# Shaping an antibody Fv against an archaeal DUF1805 protein

The starting design is an antibody Fv that sits across helices and neighboring loops of a DUF1805 domain-containing protein from a Candidatus Bathyarchaeota archaeon. The target sequence may be just one domain of that protein.

Target: MFEIDKFHIKGKSFQGVKVTLPDLPPLILIKGDRGFVMCGYLNLEVAEKLEATAAIVSGVNNFDDVLNAKIKSATTKANELGLEPGKVVKEVIENLNY

Starting design: VH: EVKLVESGGGLVKLGGSLKLSCAASGFTISDYSMSWVRQTPEKRLELVAAIFRIEGRTYYPDTVKGLFTISRDNAKNTLYLQMSRLKSEDTALYYCTRNAKIGTFKRAIEYWGQGTSVTVSS VL: DIVLTQSTSSLSASLGDRVTITCRASQDIIKYLSWYQQRPDGTVKLLIYYASSLQSGVPSRFSGSGSGTDYSLTITNLEQEDIATYFCQQGLVYPRYTFGGGTKLEIK

Backbone model:
């Protein structure tokens, strides 16, 4: 199953994508204009090499889980925007938009 | 050749102010995040300020937040640390540092200056 | 917030020896661990980044290893210029680095 949704957080628009996987946690992310927050399937080393603005959350099954999760790890570009380990996604995700 | 040369250290009284300078050559300072790292008399290293490439953002640990200000003058290729209301625990050797580029897996300080000494006396 | 512990503050070794310096983190730092050499004159140089990657221009007798919370720096064939203090540094949150307390290496 594919699920695509839109959110407004502090007046800024974000898009979520969720893909149900066989016998596994879903592939799930929320993106803004200049970066995204994704489940633990994200390869942080690849994201860093590509200079992505990306943060990882784990233990998430839906978009509300992602928004309420604490960031586990993030690329250096995401750190520059205040997305860093221990921060709650919904409190900092506005920085992924201009 | 990358070079970082600190200056402006010295003896200063409790509650005083001091502005450190770091002249950079061999690179453009606006292309990198840069930091000030101090070494206490007990030889402990502590980051006290960082300035990001993006949107003039800065970071300070709680120990110096509101007391220290990092800045840079891109025309002079110079990094600064303004220190205010100095305490005895601010006595240290202050290093200017350039962080490694983003995307290199080097979450590390690639270049260090020689340091400038600050002594806060009562 | 992330505390790095270098359990040995000082050690002595002979020229030609192999030494290992350890660094333990208070939480998993996913290999974002670097090693620095501070010479007696105060000069500081990056040796190792990302736990085991050798910085350009650093002799191959320096090596790093580790993962999770436990990391080490190994120096083989000790030379006189290796008299220095060695610091570990974590980079889990760029650029909010914290450092170990240092290990002073002396050569007999």
């Amino acid at each position: 199953m594919f699920e695509i949704d839109k959110f407004h957080i502090k007046g800024k628009s974000f898009q979520g994508v969720k893909v149900t996987l066989p016998d596994l946690p879903p592939l799930i992310l929320i993106k803004g204009d200049r970066g995204f927050v994704m489940c633990g399937y994200l390869n942080l080393e690849v994201a860093e090499k590509l200079e992505a603005t990306a943060a990882i959350v784990s233990g998430v099954n839906n978009f509300d889980d992602v928004l309420n999760a604490k960031i586990k790890s993030a690329t250096t570009k995401a750190n520059e925007l205040g997305l860093e380990p221990g921060k709650v996604v919904k409190e900092v995700i506005e920085n992924l938009n201009y | 050749e990358v070079k970082l040369v600190e200056s402006g250290g010295g003896l200063v009284k409790l509650g005083g102010s001091l502005k450190l300078s770091c002249a950079a050559s061999g690179f453009t300072i606006s292309d990198y995040s840069m930091s000030w790292v101090r070494q206490t008399p007990e030889k402990r290293l502590e980051l006290v300020a960082a300035i990001f490439r993006i949107e003039g953002r800065t970071y300070y640990p709680d120990t110096v937040k509101g007391l220290f200000t990092i800045s840079r003058d891109n025309a002079k290729n110079t990094l600064y640390l303004q220190m205010s209301r100095l305490k005895s625990e601010d006595t240290a050797l202050y290093y200017c540092t350039r962080n490694a580029k983003i995307g290199t897996f080097k979450r590390a300080i690639e270049y260090w200056g020689q340091g400038t000494s600050v002594t806060v006396s009562s | 917030d992330i505390v790095l512990t270098q359990s040995t503050s000082s050690l002595s070794a002979s020229l030609g020896d192999r030494v290992t310096i350890t660094c333990r983190a208070s939480q998993d730092i996913i290999k974002y661990l670097s090693w620095y050499q501070q010479r007696p004159d105060g000069t500081v140089k990056l040796l190792i980044y990302y736990a085991s990657s050798l910085q350009s221009g650093v002799p191959s007798r320096f090596s790093g290893s580790g993962s999770g919370t436990d990391y080490s720096l190994t120096i083989t064939n000790l030379e006189q210029e290796d008299i220095a203090t060695y610091f570990c540094q974590q980079g889990l949150v760029y650029p909010r680095y914290t450092f170990g307390g240092g290990t002073k290496l002396e050569i007999k």

Heavy CDR-H2 gathers around the target's Glu80, CDR-H3 lies over its Glu45, Glu48 and Thr76, and light CDR-L3 reaches from its Thr76 to Pro85. Binder residues are called heavy or light and are numbered sequentially along each chain. Each trial alters the baseline, meaning the best design so far. All structures and outcomes here come from computation, and none was measured.

## 1. What does light Arg96His do?

Light Arg96, in CDR-L3, forms a salt bridge with target Glu84 while lying near the like charge of target Lys87. The replacement is predicted to impair binding. No reliable pose emerges, so new contacts cannot be described. Histidine is shorter and mostly neutral, and probably cannot maintain the bridge.

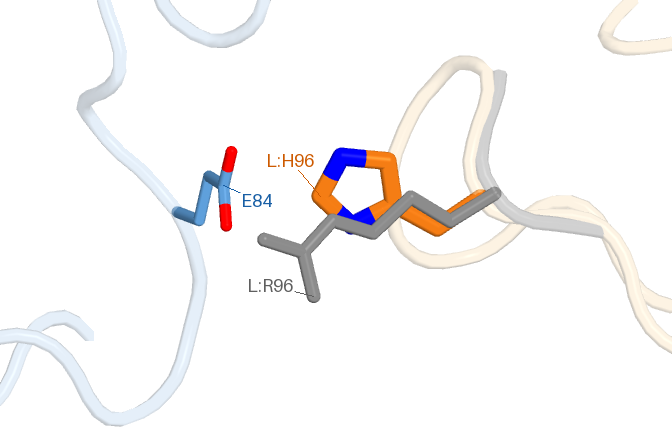
Light Arg96His beside target Glu84, with the old side chain gray, the new one orange and target residues blue. Dashes in these pictures mark polar contacts in a single prediction; the text follows the consensus of the predictions, so the two can differ.

## 2. How does heavy Gly103Tyr fare?

Heavy Gly103, in CDR-H3, hydrogen-bonds to target Glu48 through its backbone. Tyrosine here is computed to be unfavorable, and the variant cannot be placed on the target with confidence. A large ring may crowd the loop or restrict a backbone shape that glycine permits.

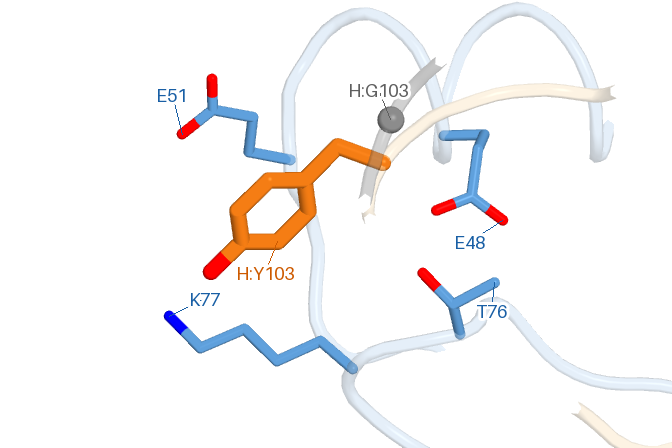
Heavy Gly103Tyr with target Glu48, Glu51, Thr76 and Lys77.

## 3. What follows from light Pro95Ser?

Light Pro95, in CDR-L3, has no consistent contact with the target. Serine is predicted to improve binding, and it joins the baseline.

The new residue hydrogen-bonds to target Glu84. Heavy Ser33 also gains a hydrogen bond to target Glu80, while heavy Ile102 stops touching that glutamate. Serine can donate hydrogen bonds where proline cannot, which likely suits this acidic spot, and a freer backbone may contribute too.

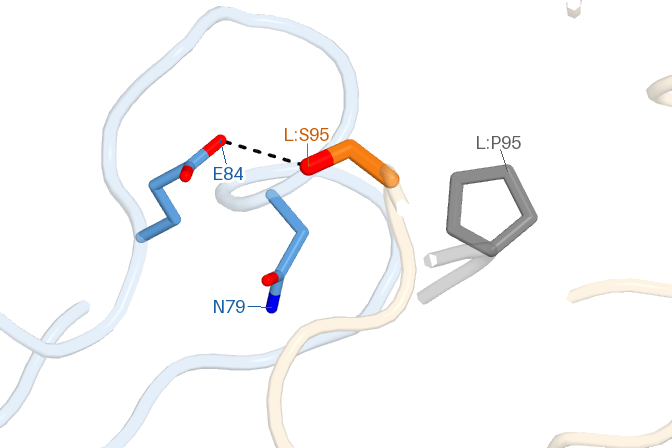
Light Pro95Ser with target Asn79 and Glu84.

## 4. What happens with heavy Gly103Lys?

Heavy Gly103 still offers its backbone to target Glu48. Lysine is expected to hurt, so the baseline stands.

It rests against target Glu51 and forms a salt bridge with it, but the bond to Glu48 disappears. Heavy Ile102 also leaves target Lys77, and heavy Phe105 leaves target Glu45. The new charge pair apparently cannot make up for an unsettled CDR-H3.

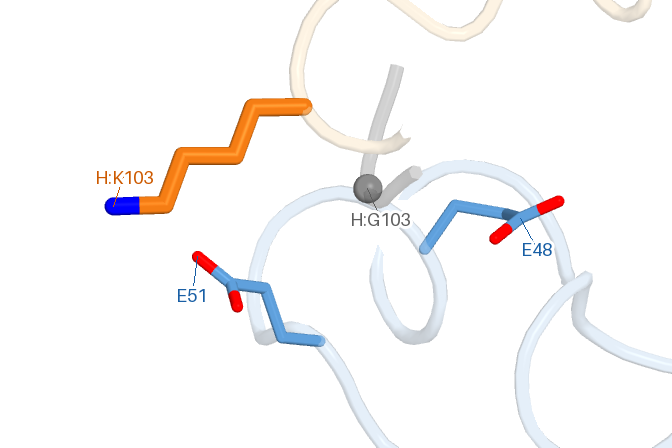
Heavy Gly103Lys with target Glu48 and Glu51.

## 5. What is the effect of heavy Phe52Trp?

Heavy Phe52, in CDR-H2, lies against target Glu80. The larger ring is computed to be unfavorable.

Tryptophan keeps that contact, but light Tyr94 loses its own with Glu80, and heavy Gly103 loses its bond to target Glu48. Heavy Arg107 trades packing against target Thr76 for a hydrogen bond. The extra bulk may push neighboring loops out of position.

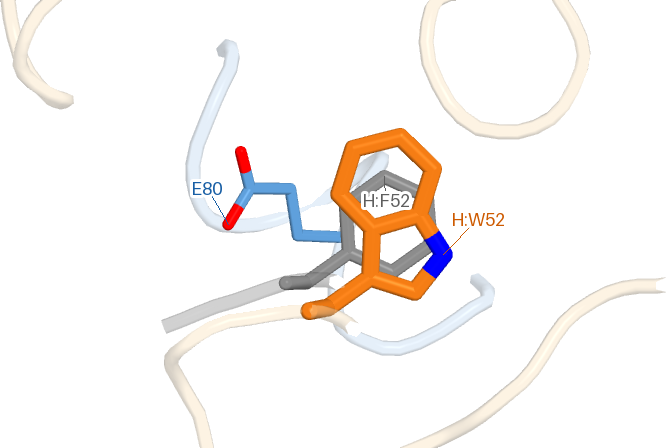
Heavy Phe52Trp beside target Glu80.

## 6. How does light Val93His compare?

Light Val93, in CDR-L3, nestles against target Glu84 and Pro85. With histidine, binding is predicted to be impaired.

The ring touches Pro85 but not Glu84, and light Arg96 now sits near the positive charge of target Lys87. Compact, branched valine seems to fit this stretch better than a polar ring.

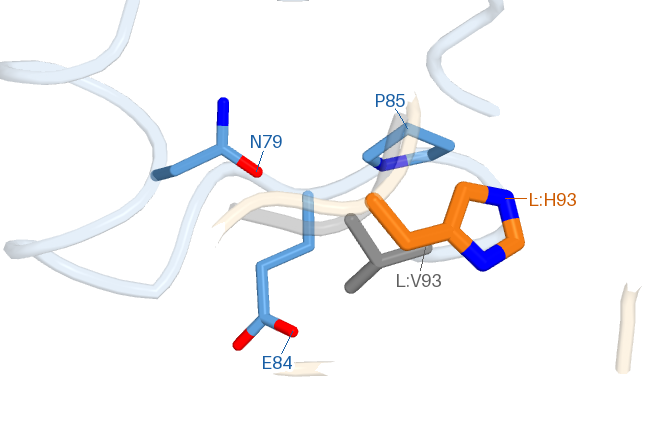
Light Val93His with target Asn79, Glu84 and Pro85.

## 7. What does heavy Phe52Asp do?

Here the ring of heavy Phe52, which rests on target Glu80, gives way to a small acid. This is expected to hurt.

Aspartate puts a negative charge beside Glu80. Heavy Ser33 loses its bond to that residue, and heavy Glu55 loses its salt bridge with target Arg34. Heavy Ile54 shifts from target Leu81 to Glu80, which heavy Ile102 also touches, and heavy Arg107 bonds to target Asn79. Repulsion and lost packing probably outweigh these new contacts.

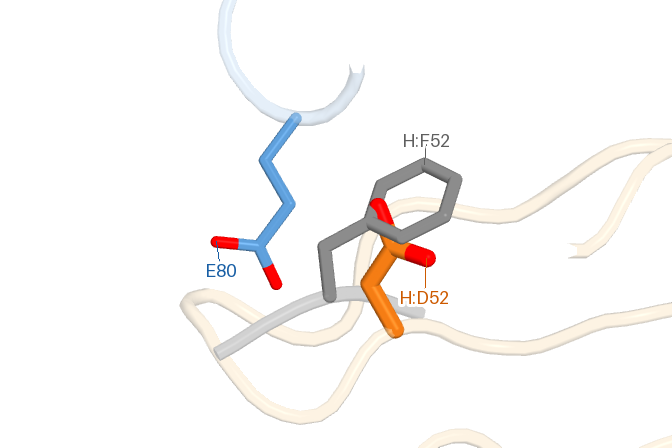
Heavy Phe52Asp beside target Glu80.

## 8. What comes of heavy Thr104Arg?

Heavy Thr104, in CDR-H3, only grazes target Glu48. Arginine is predicted to impair binding.

Despite the acids nearby, it finds no lasting partner. Heavy Gly103 loses its bond to Glu48, while heavy Arg107 gains one to target Thr76. The long side chain may disturb the loop while offering nothing of its own.

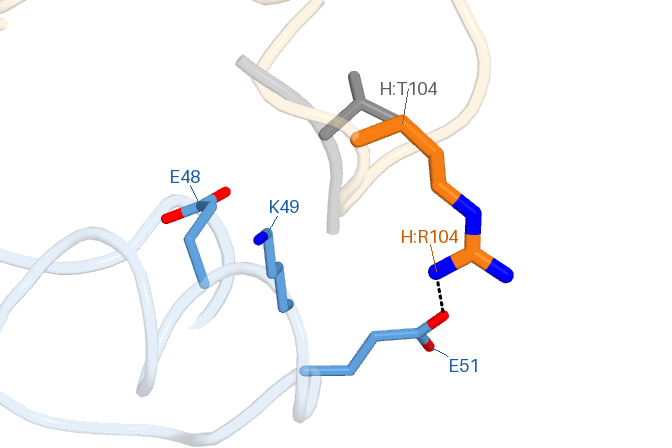
Heavy Thr104Arg with target Glu48, Lys49 and Glu51.

## 9. How does heavy Arg57His fare?

In the baseline, heavy Arg57 of CDR-H2 hydrogen-bonds to the backbone of target Glu80 and Leu81 and leans on Leu81. The replacement is computed to be unfavorable.

Histidine keeps the packing and the Glu80 bond but misses the Leu81 backbone. Heavy Glu55 parts from target Arg34, light Ser95 loses its bond to target Glu84, and light Arg96 approaches target Lys87. New contacts from heavy Arg107 and light Val93 to target Asn79 do not compensate. Arginine's reach and positive charge likely suit the backbone carbonyls at this helix end.

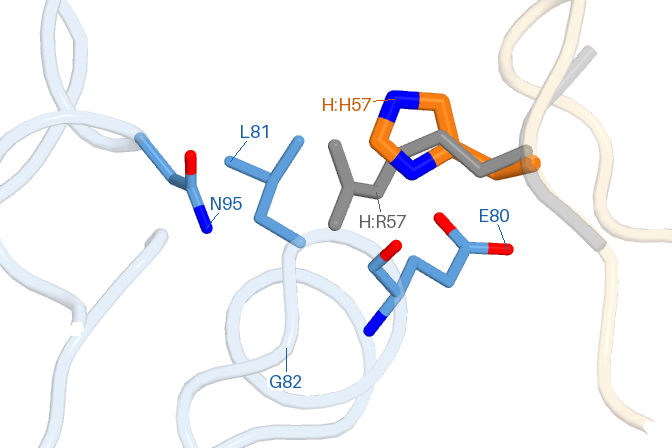
Heavy Arg57His with target Glu80, Leu81, Gly82 and Asn95.

## 10. What happens with heavy Gly103Val?

This trial puts a small, branched side chain on heavy Gly103, whose backbone bonds to target Glu48. Valine is expected to hurt.

It touches target Glu51, the Glu48 bond is gone, and heavy Ile54 takes over from heavy Ile102 against target Lys77. Since aromatic, charged and aliphatic replacements all fall short, this position probably depends on glycine's small size or backbone freedom.

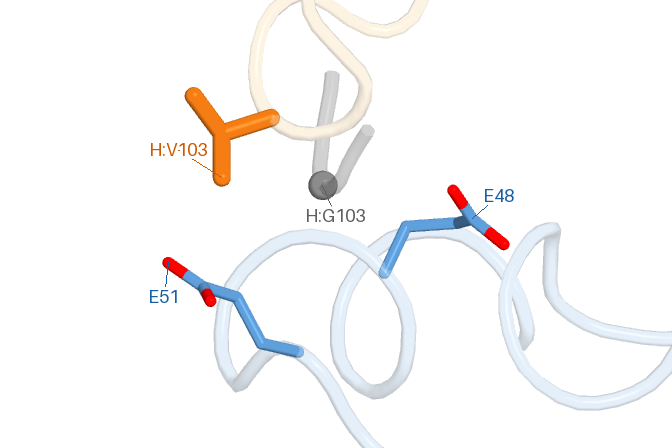
Heavy Gly103Val with target Glu48 and Glu51.

## 11. What is the effect of light Tyr94Gln?

Light Tyr94, in CDR-L3, spreads across target Thr76, Asn79 and Glu80, and its backbone hydrogen-bonds to Asn79. Glutamine is predicted to impair binding.

It still touches Thr76 and Asn79, but gives up both the Glu80 contact and the backbone bond. Heavy Arg107 also stops packing against Thr76. A broad ring presumably covers this helix better than a narrow, flexible chain.

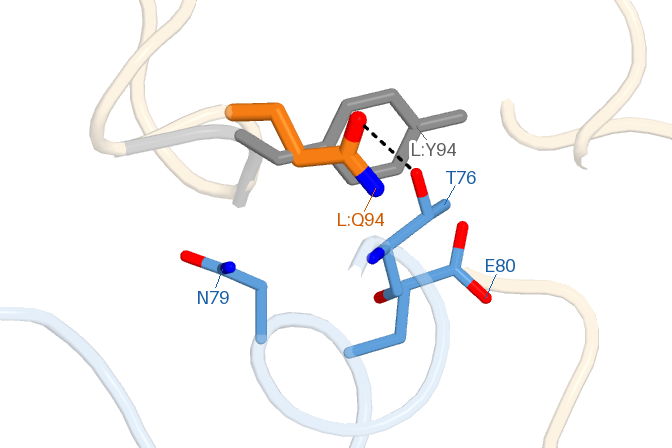
Light Tyr94Gln with target Thr76, Asn79 and Glu80.

## 12. What follows from heavy Arg107Leu?

Heavy Arg107, in CDR-H3, forms a salt bridge with target Glu48, hydrogen-bonds to the backbone of target Ala74 and rests on target Thr76. Leucine is computed to be unfavorable.

It merely brushes Glu48 and Thr76. Heavy Phe105 leaves target Lys49 and light Tyr50 loses its hydrogen bond to target Glu45, though light Ile30 now meets target Lys72. The site appears to need a long, charged hydrogen-bond donor.

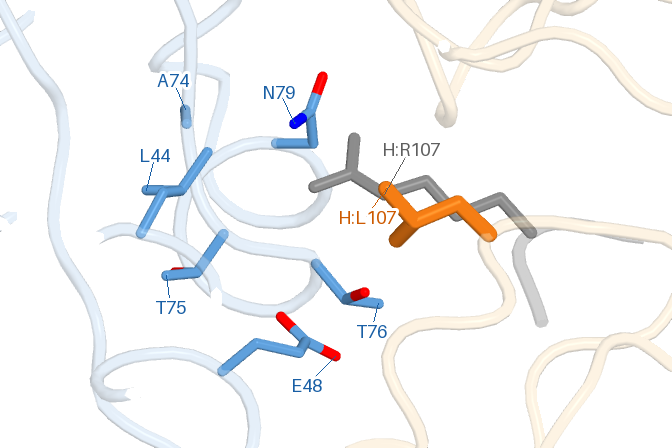
Heavy Arg107Leu with target Leu44, Glu48, Ala74, Thr75, Thr76 and Asn79.

## 13. How does heavy Phe105Tyr compare?

In the baseline, heavy Phe105 of CDR-H3 lies against target Glu45 and Lys49. Tyrosine is predicted to leave binding about the same, and phenylalanine stays.

The ring still meets Glu45 but no longer Lys49, and the hydroxyl makes no new bond. The shared aromatic face may be what counts here.

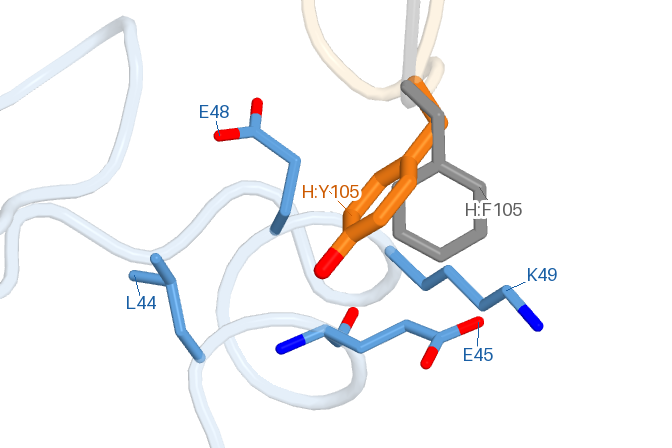
Heavy Phe105Tyr with target Leu44, Glu45, Glu48 and Lys49.

## 14. What does light Leu92Phe do?

Light Leu92, in CDR-L3, touches target Pro85 in the baseline. Phenylalanine is expected to help and is carried forward.

Its ring keeps Pro85 and extends to target Ser73, probably covering more surface. Heavy Gly103 loses its bond to target Glu48, so that bond seems dispensable, and its loss alone is unlikely to explain the earlier setbacks.

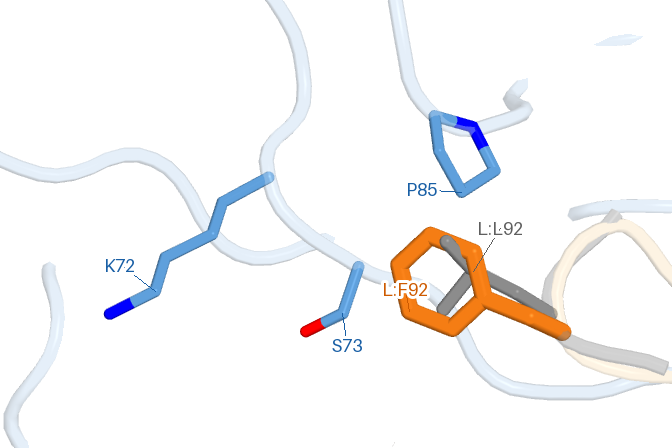
Light Leu92Phe with target Lys72, Ser73 and Pro85.

## 15. What comes of light Tyr97Phe?

Light Tyr97, in CDR-L3, makes no persistent contact with the target. Removing its hydroxyl is computed to be favorable, and the replacement is kept.

Phenylalanine makes no such contact either, so the contacts do not explain the gain. An effect on packing within the Fv is one possibility.

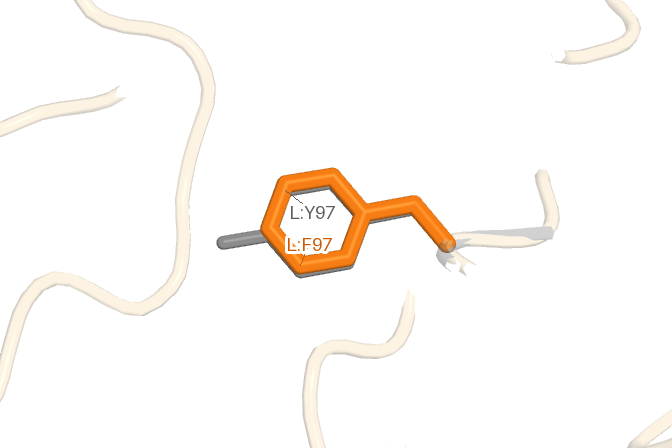
Light Tyr97Phe, with no target residue close enough to be drawn.

## Which design comes out best?

The best design combines light Pro95Ser, Leu92Phe and Tyr97Phe, all in CDR-L3, with an unchanged heavy chain. It is predicted to bind far better than the start, and its interface is modelled with confidence.

Final design: VH: EVKLVESGGGLVKLGGSLKLSCAASGFTISDYSMSWVRQTPEKRLELVAAIFRIEGRTYYPDTVKGLFTISRDNAKNTLYLQMSRLKSEDTALYYCTRNAKIGTFKRAIEYWGQGTSVTVSS VL: DIVLTQSTSSLSASLGDRVTITCRASQDIIKYLSWYQQRPDGTVKLLIYYASSLQSGVPSRFSGSGSGTDYSLTITNLEQEDIATYFCQQGFVYSRFTFGGGTKLEIK

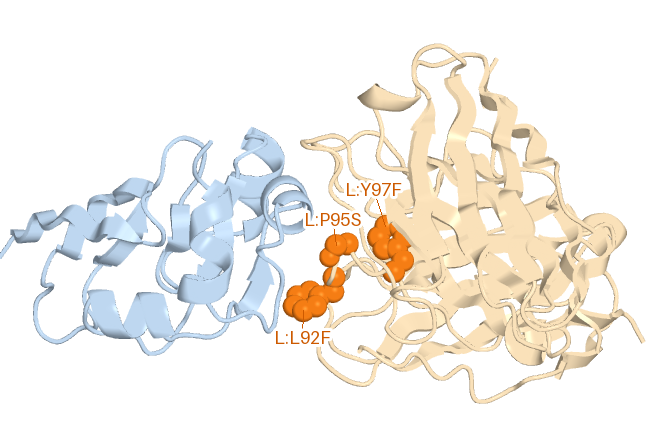
The whole final complex, with the target pale blue, the binder pale orange and the side chains that differ from the start as orange spheres.

## What does this target want from a binder?

The predictions favor long, positive side chains where they have defined partners: heavy Arg107 at target Glu48 and the Ala74 backbone, heavy Arg57 at the target's Glu80 and Leu81 backbone, and light Arg96 at target Glu84. Heavy Arg53 and Glu55 make further salt bridges, with target Glu80 and Arg34 respectively, though neither was varied.

They also favor well-sized rings: heavy Phe52 on target Glu80, light Tyr94 along the target's Thr76 helix, light Phe92 across target Ser73 and Pro85, and phenylalanine or tyrosine at heavy 105 on target Glu45. Near target Glu84, compact light Val93 and hydrogen-bonding light Ser95 are preferred, with phenylalanine at light 97 away from the interface.

The predictions argue against adding a side chain at heavy Gly103, placing an acid or a larger ring at heavy 52, and shortening the tested arginines. Extra positive charge at heavy 103 or 104 is also disfavored, even though the target surface nearby is rich in glutamate.